Target, a helicase associated domain-containing protein from Streptomyces: MLGNKPLEEPSAAPAAGRAARGRPSKAQQAFQRGLTALAQWVEREGARPVPCGHAEEIAVDGETDPVVVKLGVWISNIRARRDKLTQEQLEALRELGVERA

Starting minibinder: MKSEEEIKEIIEEYRREVEKAEKGGEKLTISVKQKIVKKIAKKFGSLREMLKLIRRFLRSSKVSREDRRLLIMMYVVIINIENEENN

This is the structural model for those sequences.
Amino acid sequence: MLGNKPLEEPSAAPAAGRAARGRPSKAQQAFQRGLTALAQWVEREGARPVPCGHAEEIAVDGETDPVVVKLGVWISNIRARRDKLTQEQLEALRELGVERA
Amino acid sequence: MKSEEEIKEIIEEYRREVEKAEKGGEKLTISVKQKIVKKIAKKFGSLREMLKLIRRFLRSSKVSREDRRLLIMMYVVIINIENEENN
């Protein structure tokens, strides 16, 4: 049968529509928290490298206790997966010193 | 010149808003910082224009180390806002 619809796309639209509602996926939330923790580190420590075992606490809405980000591990994971990042994400990491320019 | 005056004003406004929030007992959560940055962006036209100005000065020798650290945080806050509102 033809005419099959070129269609399908299965849910092609969903990514766009759902992202527009402002509710981040787990991956987006993890990236946002990691980037915030990194910025907090840089604000305090400047150009010093983040130690591999470093954990950084950040304040998050709705949480009475700080959220702990394993920043050293997060940086390693981001570097290993850089081919999966957007250009905007890569640029942000470069500005914060994760990638040497 | 004028862009240097603009970035200095943005930095000072951010510093003032953060101090005001701290004196009011607010935790400086991601959401609170986003509110502050959005308030400042309204004065300067848009988040996108403010981001362009911040990026220009992140690497500039004309910005002190302390001011650059504030610019770095504002930069991240704007990126987080845009990622949530992505379009």
């Amino acid at each position: 049968m033809l005419g099959n619809k070129p269609l399908e796309e299965p849910s092609a639209a969903p990514a766009a529509g759902r992202a527009a509602r402002g509710r981040p996926s787990k991956a987006q939330q993890a990236f946002q928290r990691g980037l915030t923790a990194l910025a907090q580190w840089v604000e305090r420590e400047g150009a010093r490298p983040v130690p591999c075992g470093h954990a950084e606490e950040i304040a998050v809405d709705g949480e009475t206790d700080p959220v702990v980000v394993k920043l050293g591990v997060w940086i390693s994971n981001i570097r290993a997966r850089r081919d999966k990042l957007t250009q905007e994400q890569l640029e942000a990491l470069r500005e914060l010193g994760v990638e040497r320019a | 010149m004028k862009s240097e005056e603009e970035i200095k004003e943005i930095i000072e406004e951010y510093r003032r808003e953060v101090e005001k929030a701290e004196k009011g007992g607010e935790k400086l959560t991601i959401s609170v910082k986003q509110k502050i940055v959005k308030k400042i962006a309204k004065k300067f036209g848009s988040l996108r224009e403010m981001l362009k100005l911040i990026r220009r000065f992140l690497r500039s020798s004309k910005v002190s180390r302390e001011d650059r650290r504030l610019l770095i945080m504002m930069y991240v806050v704007i990126i987080n806002i845009e990622n949530e509102e992505n379009n």

All structures and outcomes here are computed predictions, not laboratory measurements.

## Round 1

The binder takes L to Y at position 28 and Y to H at position 75. Loop residue L28 only grazes target A59, while Y75, in helix 4, packs against target A92 and E95. The pair is predicted to underperform the current lead, the starting design, and is dropped. No reliable binding pose emerges. Histidine may cover less of that surface than tyrosine, but either mutation could be responsible.

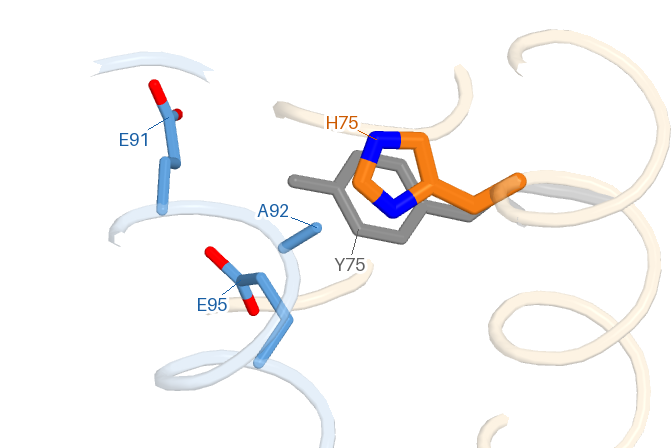
Y75H near target E91, A92 and E95, with the old side chain gray, the new one orange and target residues blue. Dashes in these pictures mark polar contacts in a single prediction; the text counts only contacts that most of the models share.

## Round 2

The mutation is N to H at position 80, in helix 4, where asparagine rests on target Q32 and hydrogen bonds to T36. The computed comparison with the current lead comes out about even, so N80 stays. Histidine keeps both contacts and adds a hydrogen bond to the target's Q32 backbone, while binder Y75 picks up target L96. Either polar side chain seems to serve here.

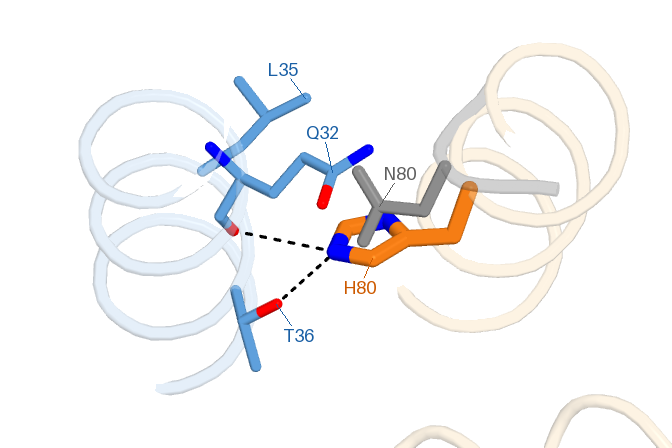
N80H beside target Q32, L35 and T36.

## Round 3

Next is K to E at position 27, a loop residue that brushes target T64. Carrying it, the binder is predicted to bind much like the current lead, and it is not kept. Glutamate lies against target A59. The indifference to charge reversal suggests that lysine's charge contributes little at this stage.

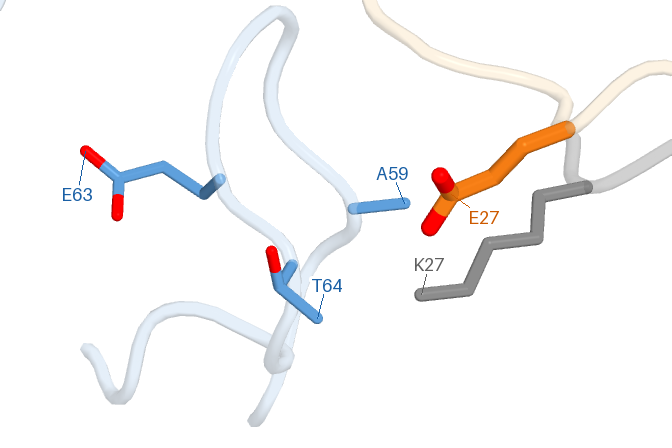
K27E near target A59, E63 and T64.

## Round 4

Helix 4 takes I to F at position 79, where isoleucine just reaches target L35. This variant is predicted to outperform the current lead and replaces it. Phenylalanine packs against target F31, L35, E88, Q89 and A92. The larger ring probably fills a partly hydrophobic space between two target helices that isoleucine leaves open.

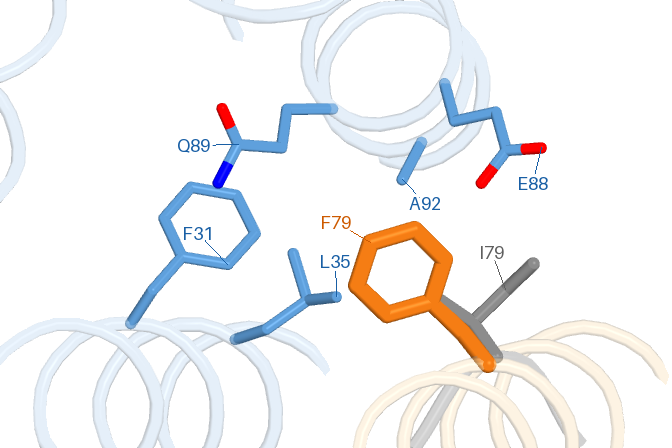
I79F among target F31, L35, E88, Q89 and A92.

## Round 5

This round combines L to T at position 28 with Y to A at position 75. L28 skims target A59, and Y75 lies on A92 and E95. The computed result is worse than the current lead, and both are discarded. Neither new residue holds a steady contact, and binder T29 loses its packing on target V60 and D61. Removing the tyrosine ring is a plausible cost, as in round 1, but position 28 changes both times too.

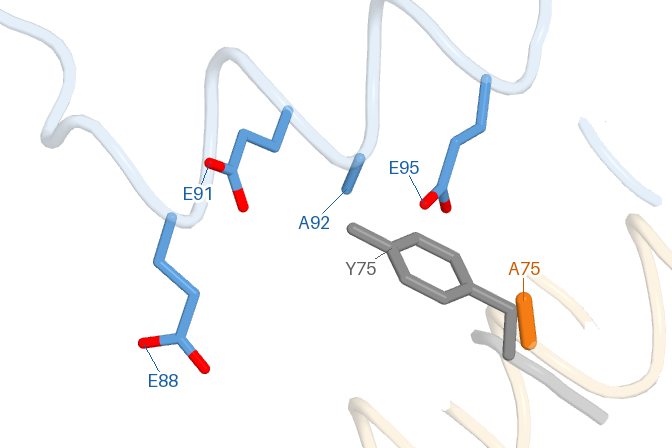
Y75A near target E88, E91, A92 and E95.

## Round 6

The mutation is N to E at position 83, in helix 4, where asparagine makes only glancing contact with target Q28 and Q32. With it, the binder is predicted to bind better than the current lead, so E83 is carried forward. A backbone hydrogen bond forms with target Q28. This may help settle the end of the helix, though it does not explain a preference for glutamate.

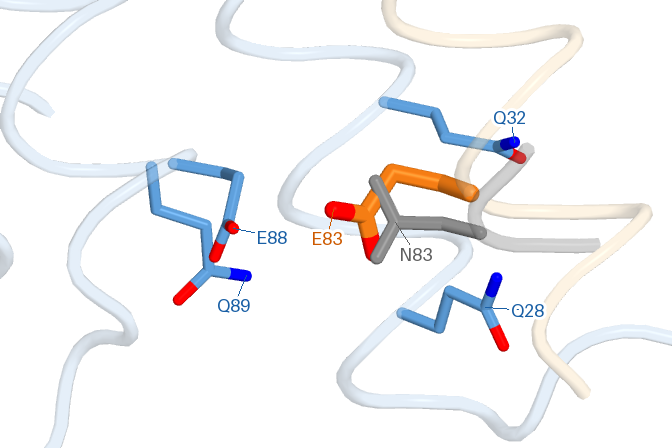
N83E near target Q28, Q32, E88 and Q89.

## Round 7

Helix 4 takes M to R at position 73, where methionine packs on target A39 and Q40. The variant is predicted to fall behind the current lead, and M73 stays. Arginine forms a salt bridge with target E43 but gives up that packing, while binder S31 gains contact with target D61. An exposed ion pair probably cannot repay the loss of methionine's snug nonpolar fit.

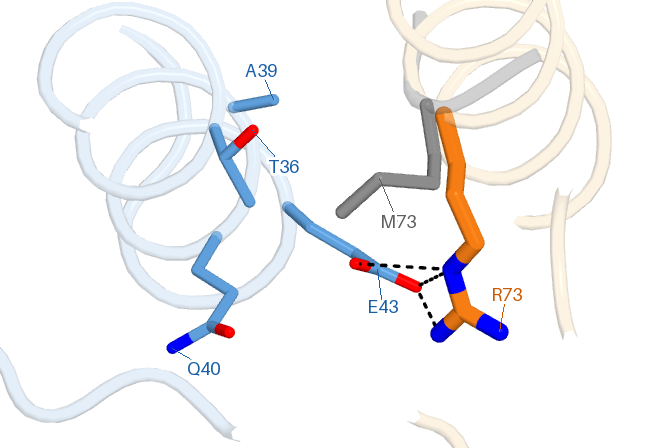
M73R beside target T36, A39, Q40 and E43.

## Round 8

The mutations are S to T at position 31 and M to W at position 73. S31, in helix 2, hydrogen bonds to target D61 through backbone and side chain, and M73 covers A39 and Q40. The computed comparison is far worse than the current lead, and neither is kept.

Threonine still bonds to D61 and packs on it, but loses the backbone bond. Tryptophan keeps methionine's partners. Binder I30 gains target T36, while binder K27, T29 and I72 lose contacts with target T64, V60 and A39, respectively. Added bulk at either site may shift the binder.

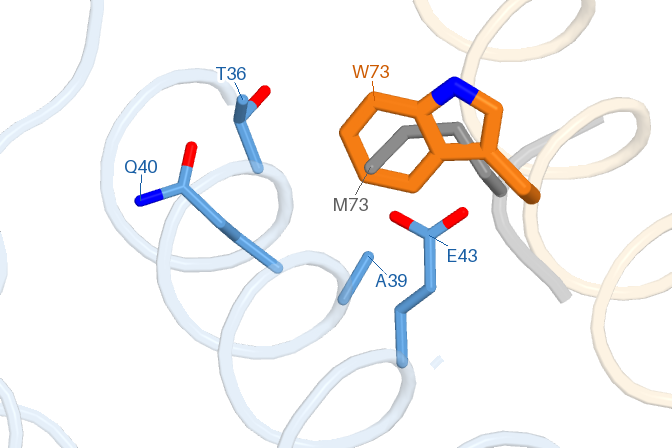
M73W beside target T36, A39, Q40 and E43.

## Round 9

This round pairs I to L at position 72 with N to Q at position 87. I72, in helix 4, packs on target A39, V42 and L96, and the terminal N87 grazes R18 and Q28. Carrying both, the binder is predicted to bind better and becomes the current lead.

Leucine shifts to target E95 and L96, and binder Y75 loses L96. Glutamine packs on target Q28 and hydrogen bonds to it. Its longer reach may help, but the two effects cannot be separated.

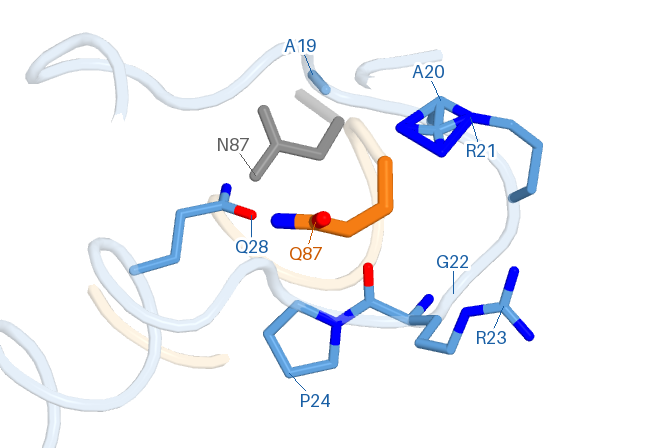
N87Q near target Q28 and the stretch from A19 to P24.

## Round 10

The mutation is V to R at position 76, where valine sits in helix 4 against target L35, A39 and L96. It is predicted to underperform the current lead by a wide margin and is dropped. The complex no longer has a dependable pose. A long, charged side chain likely finds neither room nor a partner in this hydrophobic patch.

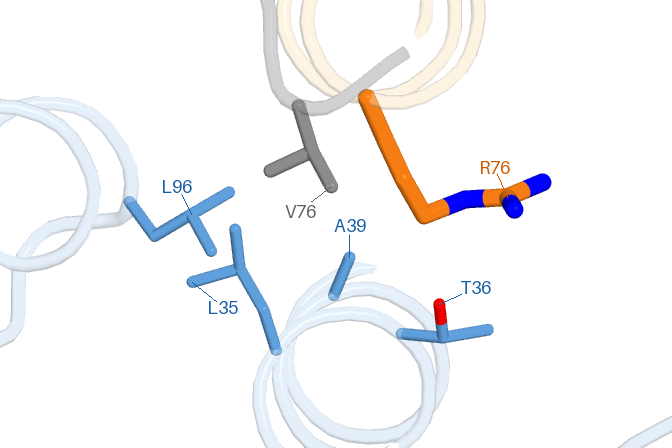
V76R facing target L35, T36, A39 and L96.

## Round 11

The binder takes I to D at position 30 and Q to F at position 87. I30, in helix 2, lightly touches target T36, I58, A59 and D61, while Q87 bonds to Q28. The computed result is equivalent to the current lead, which stays.

Aspartate remains marginal, phenylalanine moves onto target P24, and binder S31 gains a hydrogen bond to target D61. Both positions look tolerant, although opposing effects could cancel.

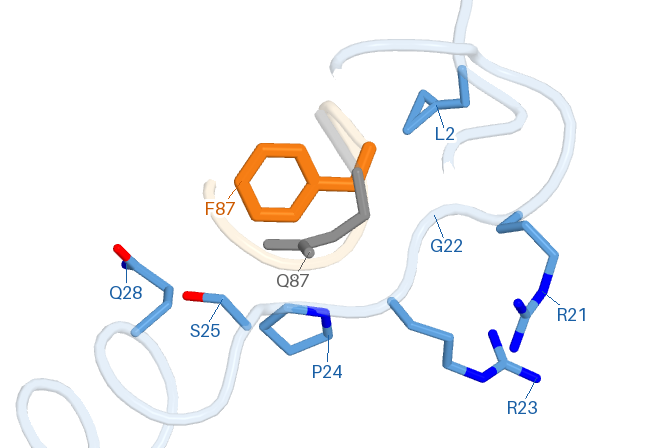
Q87F near target L2, R21 to S25, and Q28.

## Round 12

The mutations are M to F at position 73 and E to K at position 83. M73 rests on target A39 and Q40, and E83 now only brushes Q28 and Q32. With this pair, the binder is predicted to bind far worse than the current lead, so both are discarded.

Phenylalanine retains the packing and adds target E43, and lysine forms a salt bridge with target E88. These contacts do not explain the decline. Every replacement of M73 accompanies a loss, hinting that its slim, flexible shape matters, but K83 may share the blame.

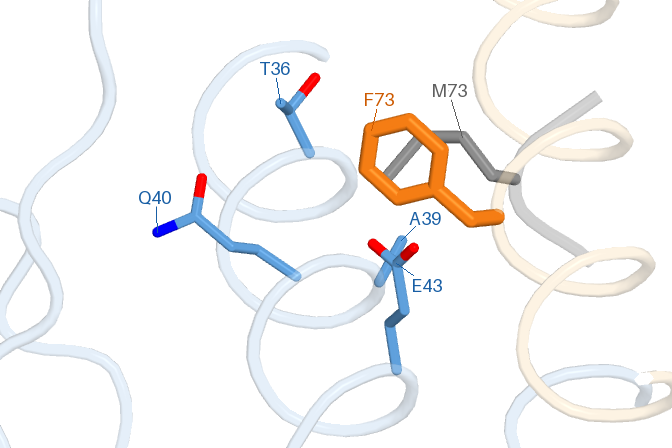
M73F beside target T36, A39, Q40 and E43.

## Round 13

This round combines K to R at position 27 with V to A at position 76. K27 now hydrogen bonds to the target's T64 backbone, and V76 packs on L35, A39 and L96. The pair is predicted to outperform the current lead, and both carry forward.

Arginine bonds to the backbone of target E63 instead. Alanine touches only L35, and binder N80 gains a bond to the target's Q32 backbone. A smaller residue at 76 may let the helix sit closer, consistent with round 10, though R27 could also account for the gain.

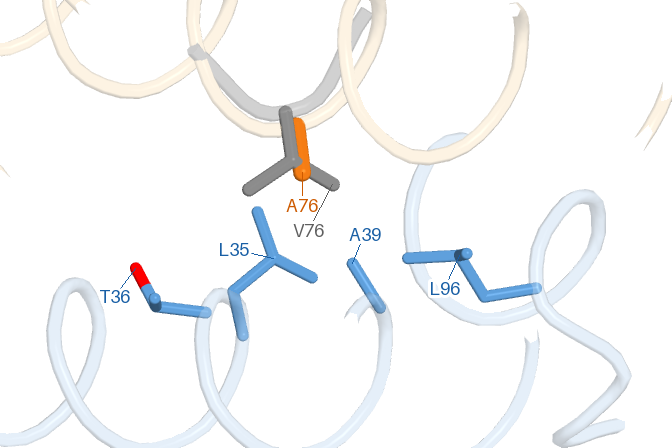
V76A facing target L35, T36, A39 and L96.

## Round 14

The mutations are T to K at position 29 and I to F at position 30. Loop residue T29 packs on target A59, V60 and D61 and hydrogen bonds to D61. I30 now shares a backbone-to-backbone hydrogen bond with A59. The computed comparison is far worse than the current lead, and neither is kept.

Lysine retains only A59, and binder R27 loses its bond to target E63. Phenylalanine preserves the backbone bond and packs on target T36. Losing threonine's short hydroxyl link to D61 is the likelier cause, though it is not isolated.

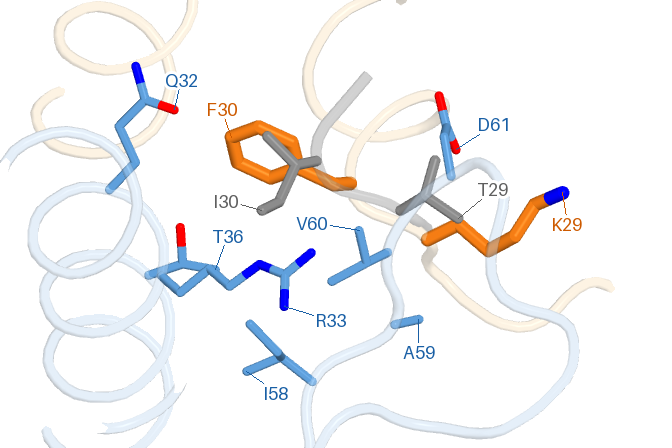
T29K and I30F near target Q32, R33, T36 and I58 to D61.

## Round 15

The loop takes L to W at position 28 and T to Y at position 29. L28 grazes target A59, while T29 grips A59 through D61. Carrying these, the binder is predicted to bind far worse than the current lead, which stays.

Tryptophan packs on target A59 and P66 and makes a backbone bond with A59. Tyrosine keeps only A59, and binder R27 again loses target E63. The losses echo round 14, suggesting that larger residues at 29 disturb the loop's fit, though W28 may contribute.

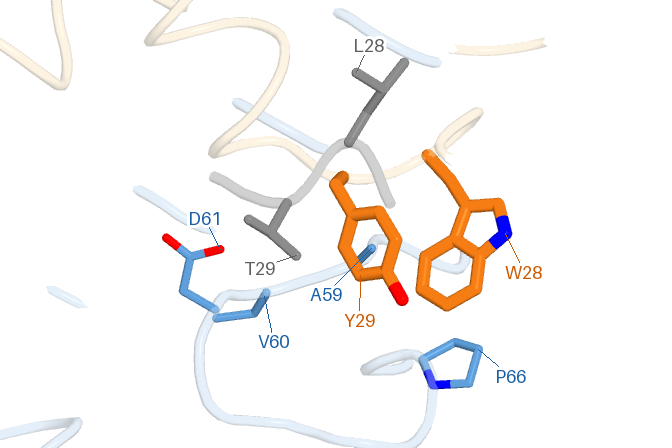
L28W and T29Y near target A59, V60, D61 and P66.

## Round 16

The mutations are E to R at position 19 and S to G at position 31. E19, in helix 1, has no lasting target contact. S31 packs on target D61 and bonds to it through backbone and side chain. The pair is predicted to outperform the current lead and is kept.

R19 also makes no steady contact, and glycine retains only the backbone bond. The contacts leave the gain unexplained. Glycine might ease the approach to D61, or arginine might act through overall charge.

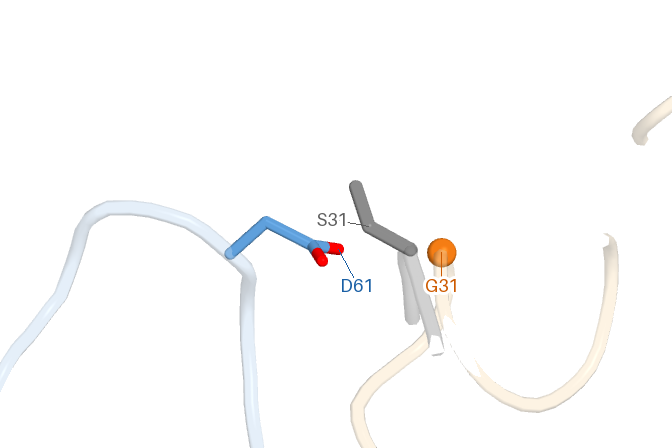
S31G beside target D61.

## What the target wants

The best design carries E19R, K27R, S31G, I72L, V76A, I79F, N83E and N87Q. It is predicted to bind far better than the start, with a confidently modelled interface.

Final sequence: MKSEEEIKEIIEEYRREVRKAEKGGERLTIGVKQKIVKKIAKKFGSLREMLKLIRRFLRSSKVSREDRRLLLMMYAVIFNIEEEENQ

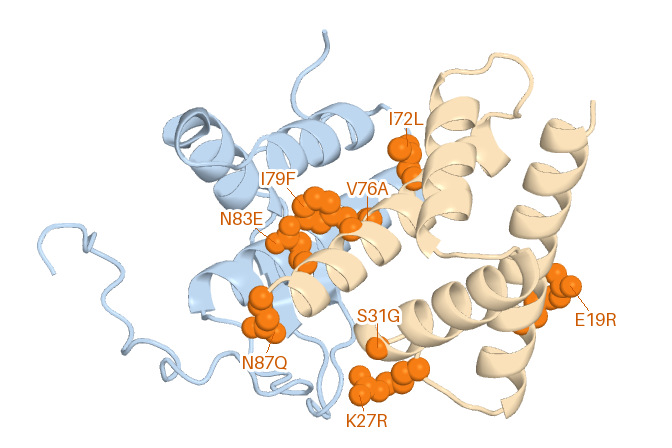
The final complex, with the target pale blue, the binder pale orange and side chains that differ from the start as orange spheres.

Against the target's helices, the predictions favor nonpolar packing from binder helix 4. The clearest gain is an aromatic ring at 79, beside target F31, L35 and A92. They also favor methionine at 73 over target A39 and Q40, a small nonpolar residue at 76 against L35, and, less certainly, L72 and Y75 along target A92, E95 and L96.

At the target's A59 to E63 loop, they favor a compact, hydrogen-bonding threonine at 29, a backbone bond from 31 to D61, and possibly arginine at 27. Around the edges, they favor a polar residue at 80 facing target Q32 and T36, and glutamate at 83. Binder R55 and R59 form salt bridges with target E91 and E95, but remain untested.

The predictions disfavor arginine at 73 or 76 and, on evidence from paired mutations, aromatics at 73, larger residues at 29 and loss of Y75. Added contacts or salt bridges alone do not reliably improve predicted binding.